User: My target is a Nudix hydrolase domain-containing protein from the Parcubacteria group, possibly just one domain: MPHIHENGNDFVVDVYVVHKNRVLLRLHDKHNKWLVPGGHIELDETPEEAARREVKEEVGLDIVLWDPRAHKVGSSKGYQDIIPPVHMNMHEINERHKHISHIYFATTVSDETAEQENEKSGGLKWCNFEDLANLPELSPTVRNYAEHALKVLGSQP

The starting minibinder is: HKLSKEEKEKKRKLPEAVYAVADELLRILLEFKNQVKDSESKQKLNNAFQKGKDKLDEIKKAGSPAAKEELEKARKETIAEMEAILKASQ

Predicted starting complex, target first:
Amino acid sequence: MPHIHENGNDFVVDVYVVHKNRVLLRLHDKHNKWLVPGGHIELDETPEEAARREVKEEVGLDIVLWDPRAHKVGSSKGYQDIIPPVHMNMHEINERHKHISHIYFATTVSDETAEQENEKSGGLKWCNFEDLANLPELSPTVRNYAEHALKVLGSQP
Amino acid sequence: HKLSKEEKEKKRKLPEAVYAVADELLRILLEFKNQVKDSESKQKLNNAFQKGKDKLDEIKKAGSPAAKEELEKARKETIAEMEAILKASQ
Repeated sequence: MPHIHENGNDFVVDVYVVHKNRVLLRLHDKHNKWLVPGGHIELDETPEEAARREVKEEVGLDIVLWDPRAHKVGSSKGYQDIIPPVHMNMHEINERHKHISHIYFATTVSDETAEQENEKSGGLKWCNFEDLANLPELSPTVRNYAEHALKVLGSQP
Repeated sequence: HKLSKEEKEKKRKLPEAVYAVADELLRILLEFKNQVKDSESKQKLNNAFQKGKDKLDEIKKAGSPAAKEELEKARKETIAEMEAILKASQ
């Protein structure tokens, strides 16, 4: 969980990583819910950079990000093009604190995960569509995003 | 055992090269998917991309002295397969 600084909104990333016909979920101990790798966007990084960093830190994977745009503009003098999130949402952490989530879809070359000792979770699971339908403690929102990521990036068995 | 400076650089560079190719292939995949309408062709493109990534994973794991040549071959073969799928869909 990224650092909570004050009452208000924290800006976070959530990253749906697809490999073959499966998407990576992570069981959060504190929430006892299946979520995805993610965390706080630091002041000195873009959301794209945060997405890559959080996945590497939490599950040990390098990733390539899906650019959802039909029209790309590229970089120019003074303007660095970055891959935008596929979706954004806001959810309430408590009465005084909300997360503005930047949702990224990504893929990877290898599914060999490695959790850092200080980032251990309740478990990692590579889920296909059937797994997502049957997984307990999976919110409709997370399932919807995971299914969408599988549709756009997943291979067929 | 001590790795030479050259050996350490080689070990660090291969994963970076593999993921640079994967990024290029994903960009090509998305460009081609925007040019096809039918879901079957889009899925064939996704499958070709996954086959390419499987080759990349094998190259990364093996770490052979020929890895650079193998990576270029895998890149070219994957692009060619996606191009054929795109052409057949038109």

Where do they meet?

Expert: The structures and binding outcomes here are all computed, not measured. Binder helix 1 lies along the target's Asp62 to Trp66 loop. Helix 2 meets target Lys20 and the Thr107 to Glu112 stretch, and hydrogen-bonds to the target's tail, Val152 to Gln156.

User: Would Y19L+K53L in the binder tighten or loosen its grip?

Expert: Tighten it, the predictions say. On helix 1, Leu19 gives up tyrosine's hydrogen bonds to target Thr108 and Val109, keeps touching Asp62 and reaches Val64. On helix 2, Leu53 loses lysine's bonds to target Thr107 and Thr108, while binder Asp54 gains a salt bridge to target Lys20. Compact nonpolar side chains may fit better, though neither swap can be credited alone. This becomes the best design so far.

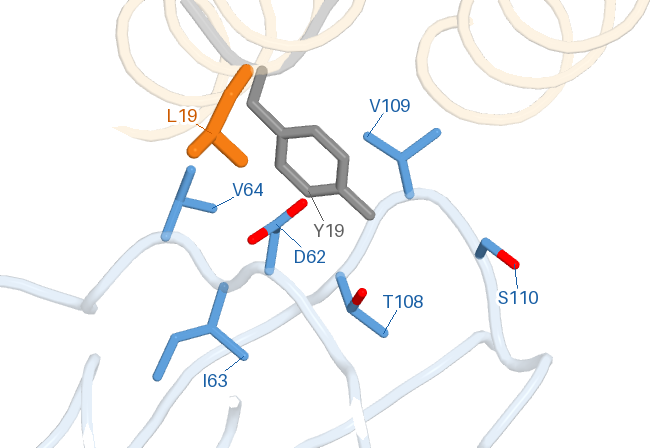
Y19L near target Asp62, Val64 and Thr108, with the old side chain gray, the new one orange and target residues blue. These views use one predicted model apiece and draw its polar contacts as dashes; the text follows the consensus of the predictions, so the two can differ.

User: Say what L19E+D57T does to that design's interaction.

Expert: It is predicted to loosen it sharply. Leu19 lies against target Asp62 and Val64, and Asp57 against Val109 and Ser110, but the mutant has no reliable placement. Glutamate might repel Asp62, though that is only an inference.

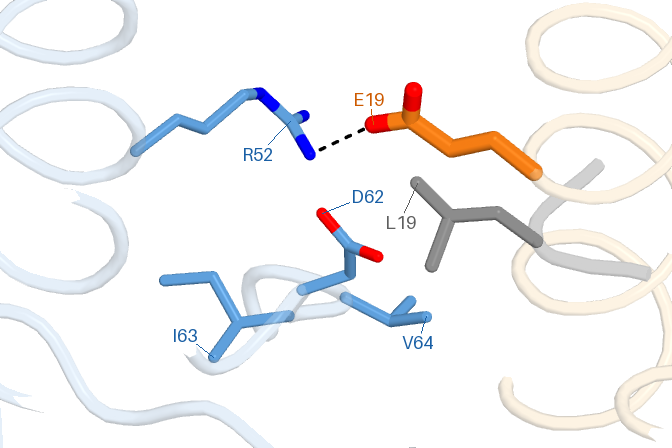
L19E beside target Asp62 and Val64.

User: Is L30I+Q50E worth synthesizing for tighter binding?

Expert: No, it is expected to bind far worse. Ile30 still touches target Trp66, as leucine does. Glu50 loses glutamine's hydrogen bond to the target Lys20 backbone, and binder Gln43, Asn46 and Asn47 each lose a bond to the tail. Glutamate lacks the amide's hydrogen donor, which may matter, but Ile30 could share the blame.

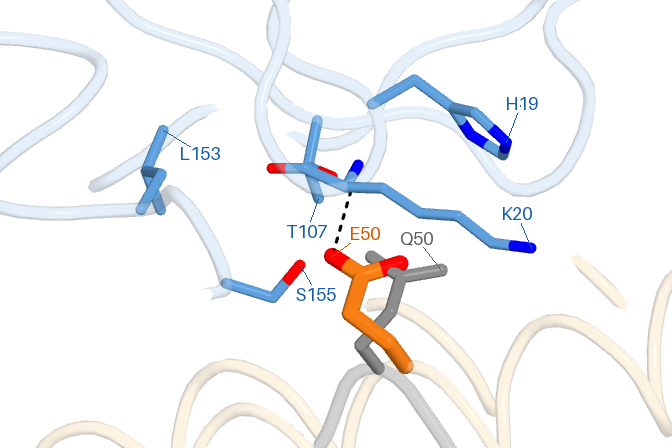
Q50E near target Lys20 and Ser155.

User: What affinity change is expected for D23Q+L26K?

Expert: A large predicted decrease. On helix 1, Asp23 and Leu26 both rest against target Val64, and Leu26 also meets Trp66. The mutant's position is too uncertain to read contacts, but lysine's charge plausibly suits that greasy patch poorly.

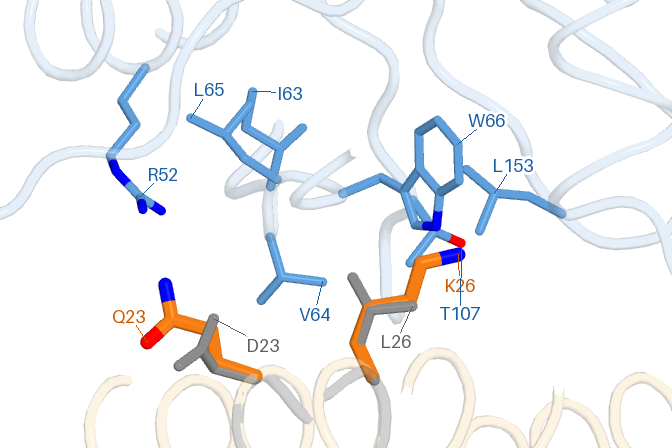
D23Q+L26K laid onto the earlier pose, near target Val64 and Trp66.

User: Does L19K+Q50E leave affinity intact?

Expert: No, predicted affinity drops steeply, and no dependable binding arrangement emerges. The mutant replaces both the leucine beside target Val64 and the amide bonded to target Lys20, so either swap could be responsible.

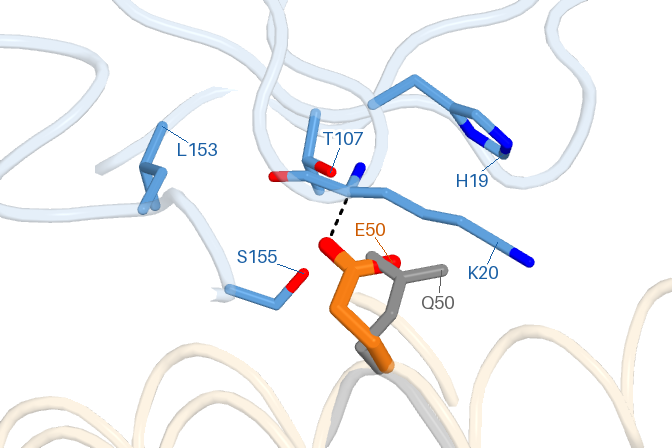
Q50E beside target Lys20 and Ser155.

User: Would ordering N46E give me a better binder?

Expert: No, a much worse one by prediction. Asn46, on helix 2, hydrogen-bonds to the backbone of target Val152 and Gly154, whereas glutamate only grazes the tail. Binder Lys33 and Gln43 lose backbone bonds there too, suggesting that the short, neutral amide anchors a wider network.

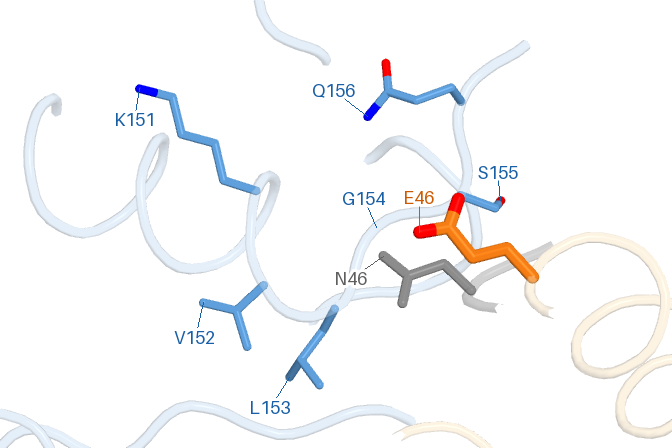
N46E beside target Val152, Leu153 and Gly154.

User: Would L19K+D23L tighten or loosen the grip?

Expert: Loosen it greatly, in the model. The binder sits differently, with both positions leaving target Val64. Leu23 touches target Asp62, and Lys19 forms a salt bridge to it but also nears the like-charged target Lys56. A new salt bridge need not improve a design.

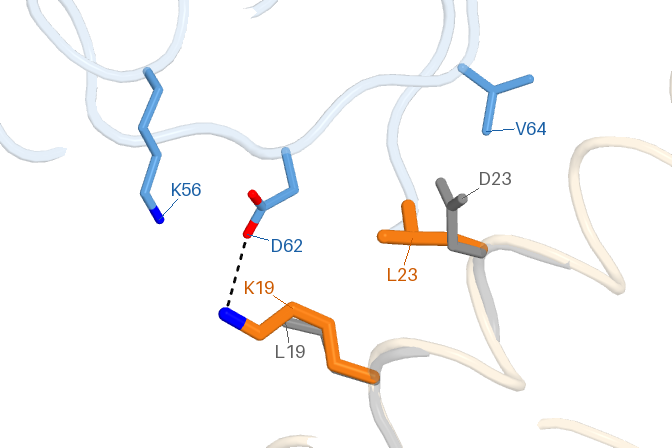
L19K+D23L near target Lys56, Asp62 and Val64, with the old binder laid onto the new pose.

User: Say what R27F+K33R does to the interaction.

Expert: It loosens the modelled interaction. On helix 1, Arg27 only brushes target Ile83, and phenylalanine finds no lasting partner. Arg33 touches target Val152 but loses lysine's hydrogen bond to its backbone, which may explain the decline.

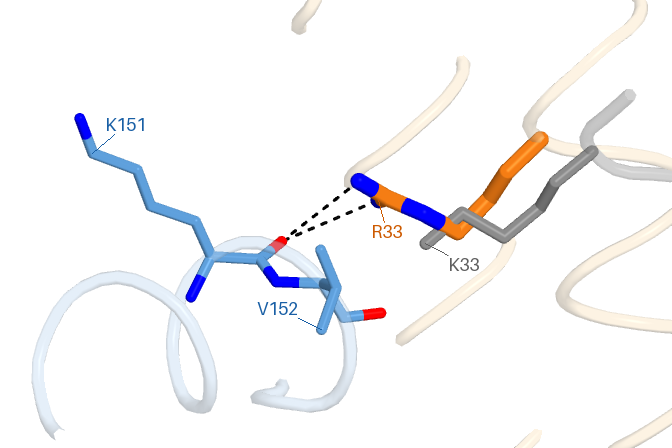
K33R next to target Lys151 and Val152.

User: Is L56Y+D57E worth making?

Expert: Probably not; predicted binding looks unchanged. On helix 2, Leu56 hardly reaches target Val109, and tyrosine makes no consistent contact. Glu57 keeps aspartate's contacts and adds a hydrogen bond to target Ser110, but approaches negatively charged Glu112, perhaps cancelling the gain.

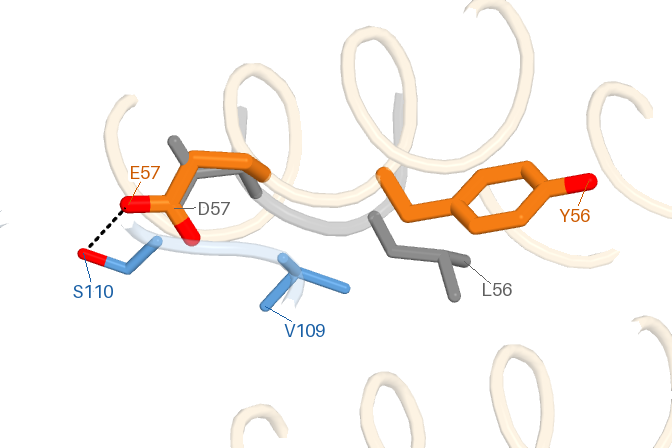
L56Y+D57E near target Val109 and Ser110.

User: What is the expected affinity change for D23W?

Expert: A large computed decrease. Tryptophan touches target Val64 just as aspartate does, so the contacts don't explain it. Its bulk or the lost charge might matter.

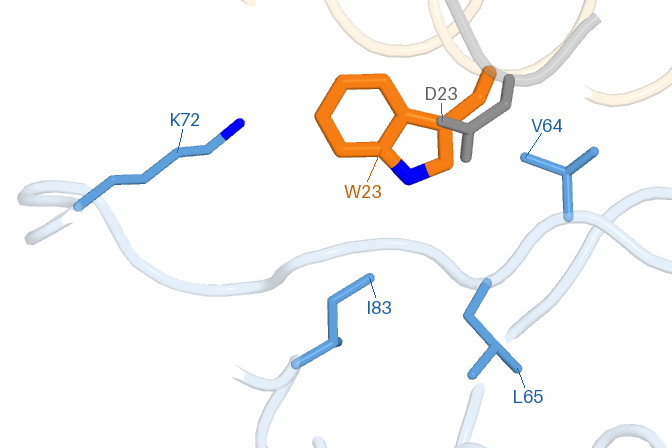
D23W near target Val64, Leu65 and Lys72.

User: Does D23L+L53M leave affinity intact?

Expert: No, it is predicted to fall sharply. The binder shifts, Leu23 touches target Asp62 as well as Val64, and Met53 loses even leucine's faint contact around target Thr107. Every mutant so far that replaces Asp23 fares badly, hinting that aspartate helps set the binder's position.

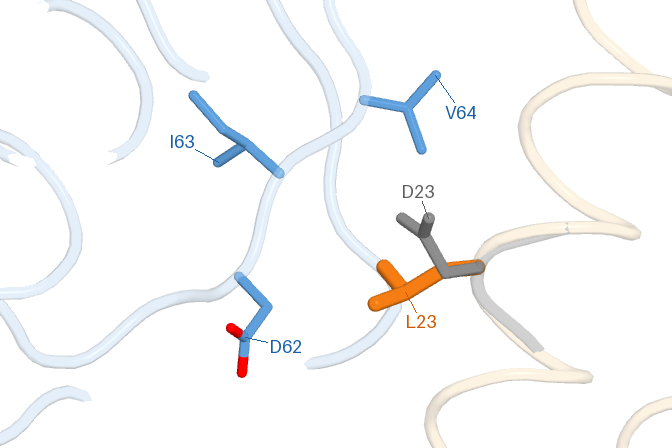
D23L near target Asp62 and Val64, with the old binder laid onto the new pose.

User: Would ordering N46S get me a better binder?

Expert: No, a worse one, according to the model. Serine touches target Ser155 but loses asparagine's bonds to Val152 and Gly154, and binder Gln43 also lets go of Gly154. Like glutamate, serine apparently cannot reproduce the amide's bonding geometry.

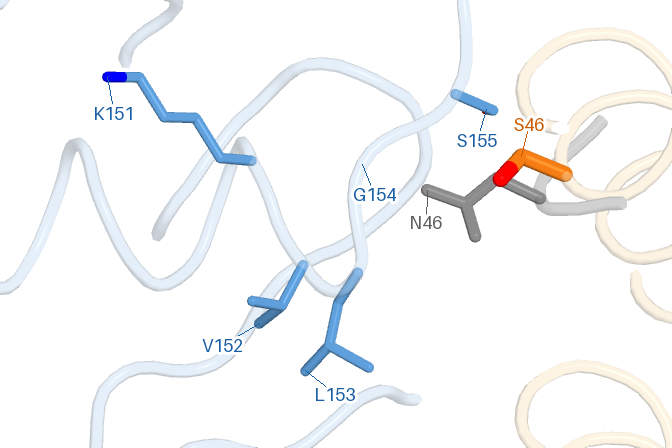
N46S beside target Val152, Gly154 and Ser155.

User: Would L30H tighten or loosen the grip?

Expert: Tighten it, by prediction. On helix 1, histidine keeps leucine's contact with target Trp66 and adds hydrogen bonds to the backbone of Asp67 and Arg69. Its ring seems to suit a spot where an aromatic side chain adjoins exposed backbone. This is now the best design so far.

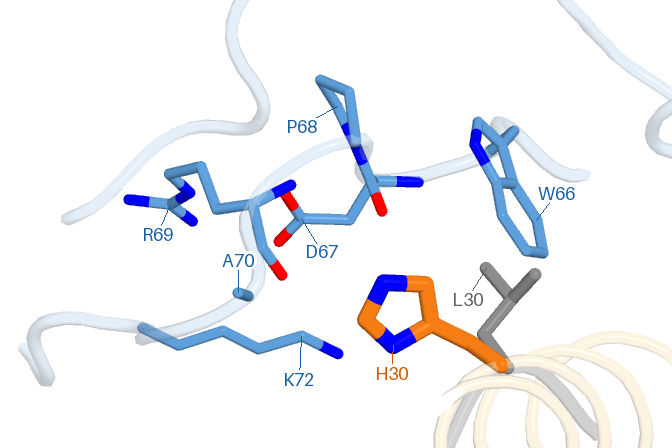
L30H beside target Trp66, Asp67 and Arg69.

User: Say what H30R does to that design's interaction.

Expert: Nothing notable; the predicted interaction holds. Arginine keeps the target Trp66 contact and both backbone bonds, and also leans against Asp67 and Lys72. Those shared bonds seem to matter more than the ring itself. His30 stays.

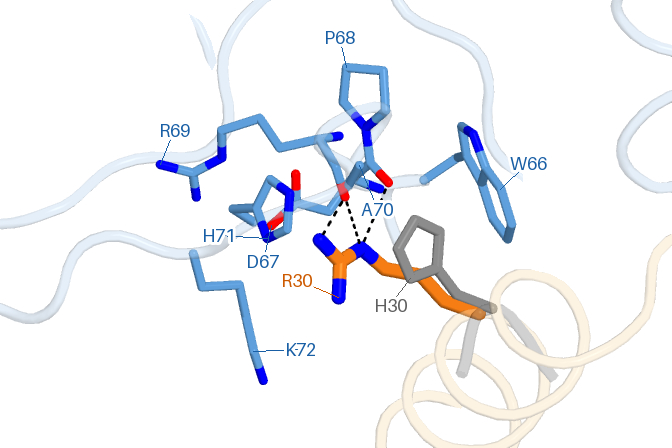
H30R near target Trp66, Asp67, Arg69 and Lys72.

User: Is L19S+K33E worth synthesizing?

Expert: No, it probably binds far worse. Ser19 scarcely reaches leucine's partners, target Asp62 and Val64, and Glu33 cannot donate lysine's bond to Val152. Binder His30 and Gln43 lose hydrogen bonds too, so weakening both ends of helix 1 may unsettle the wider interface.

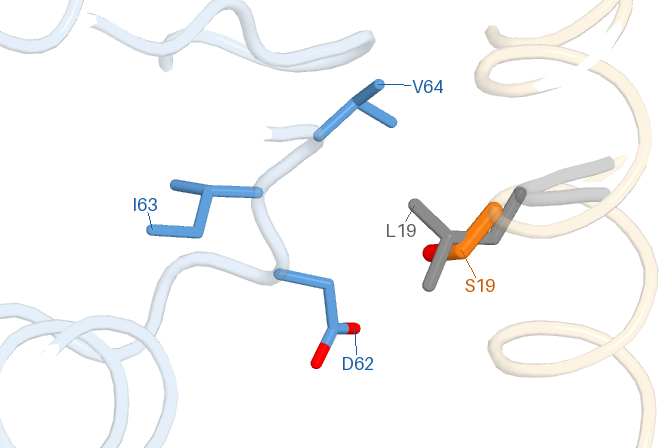
L19S near target Asp62 and Val64.

User: Which design comes out best, and what does this target want?

Expert: The best carries Y19L+K53L+L30H and is predicted to bind far better than the start, with a confidently modelled interface: HKLSKEEKEKKRKLPEAVLAVADELLRILHEFKNQVKDSESKQKLNNAFQKGLDKLDEIKKAGSPAAKEELEKARKETIAEMEAILKASQ

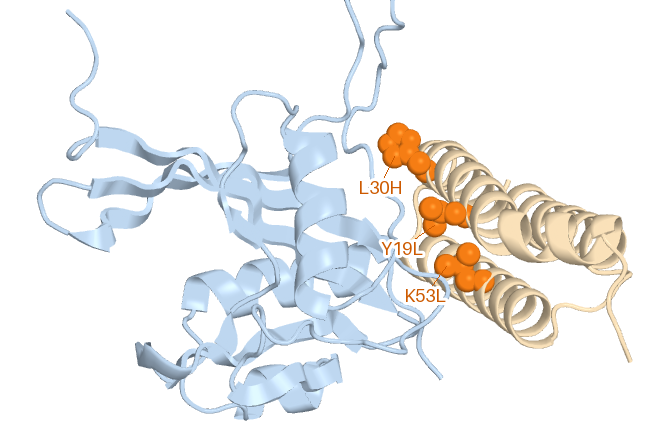
The final complex, target pale blue and binder pale orange, with side chains that differ from the start as orange spheres.

On helix 1, the predictions favor leucines at 19 and 26 over the target's Val64 and Trp66 patch, with Asp23 between them. Position 30 does best with histidine or arginine, touching Trp66 while bonding to nearby backbone. Lys33 holds the target's Val152 backbone.

On helix 2, they favor neutral amides, Asn46 and Gln50, bonding to the target's tail and Lys20 backbone. Leu53 sits against target Thr107, while position 56 appears tolerant and 57 accepts either acid.

They argue against replacing Asp23 or Asn46 and, less firmly because those swaps come in pairs, against charged or small polar residues at 19, lysine at 26, and glutamate at 33 or 50.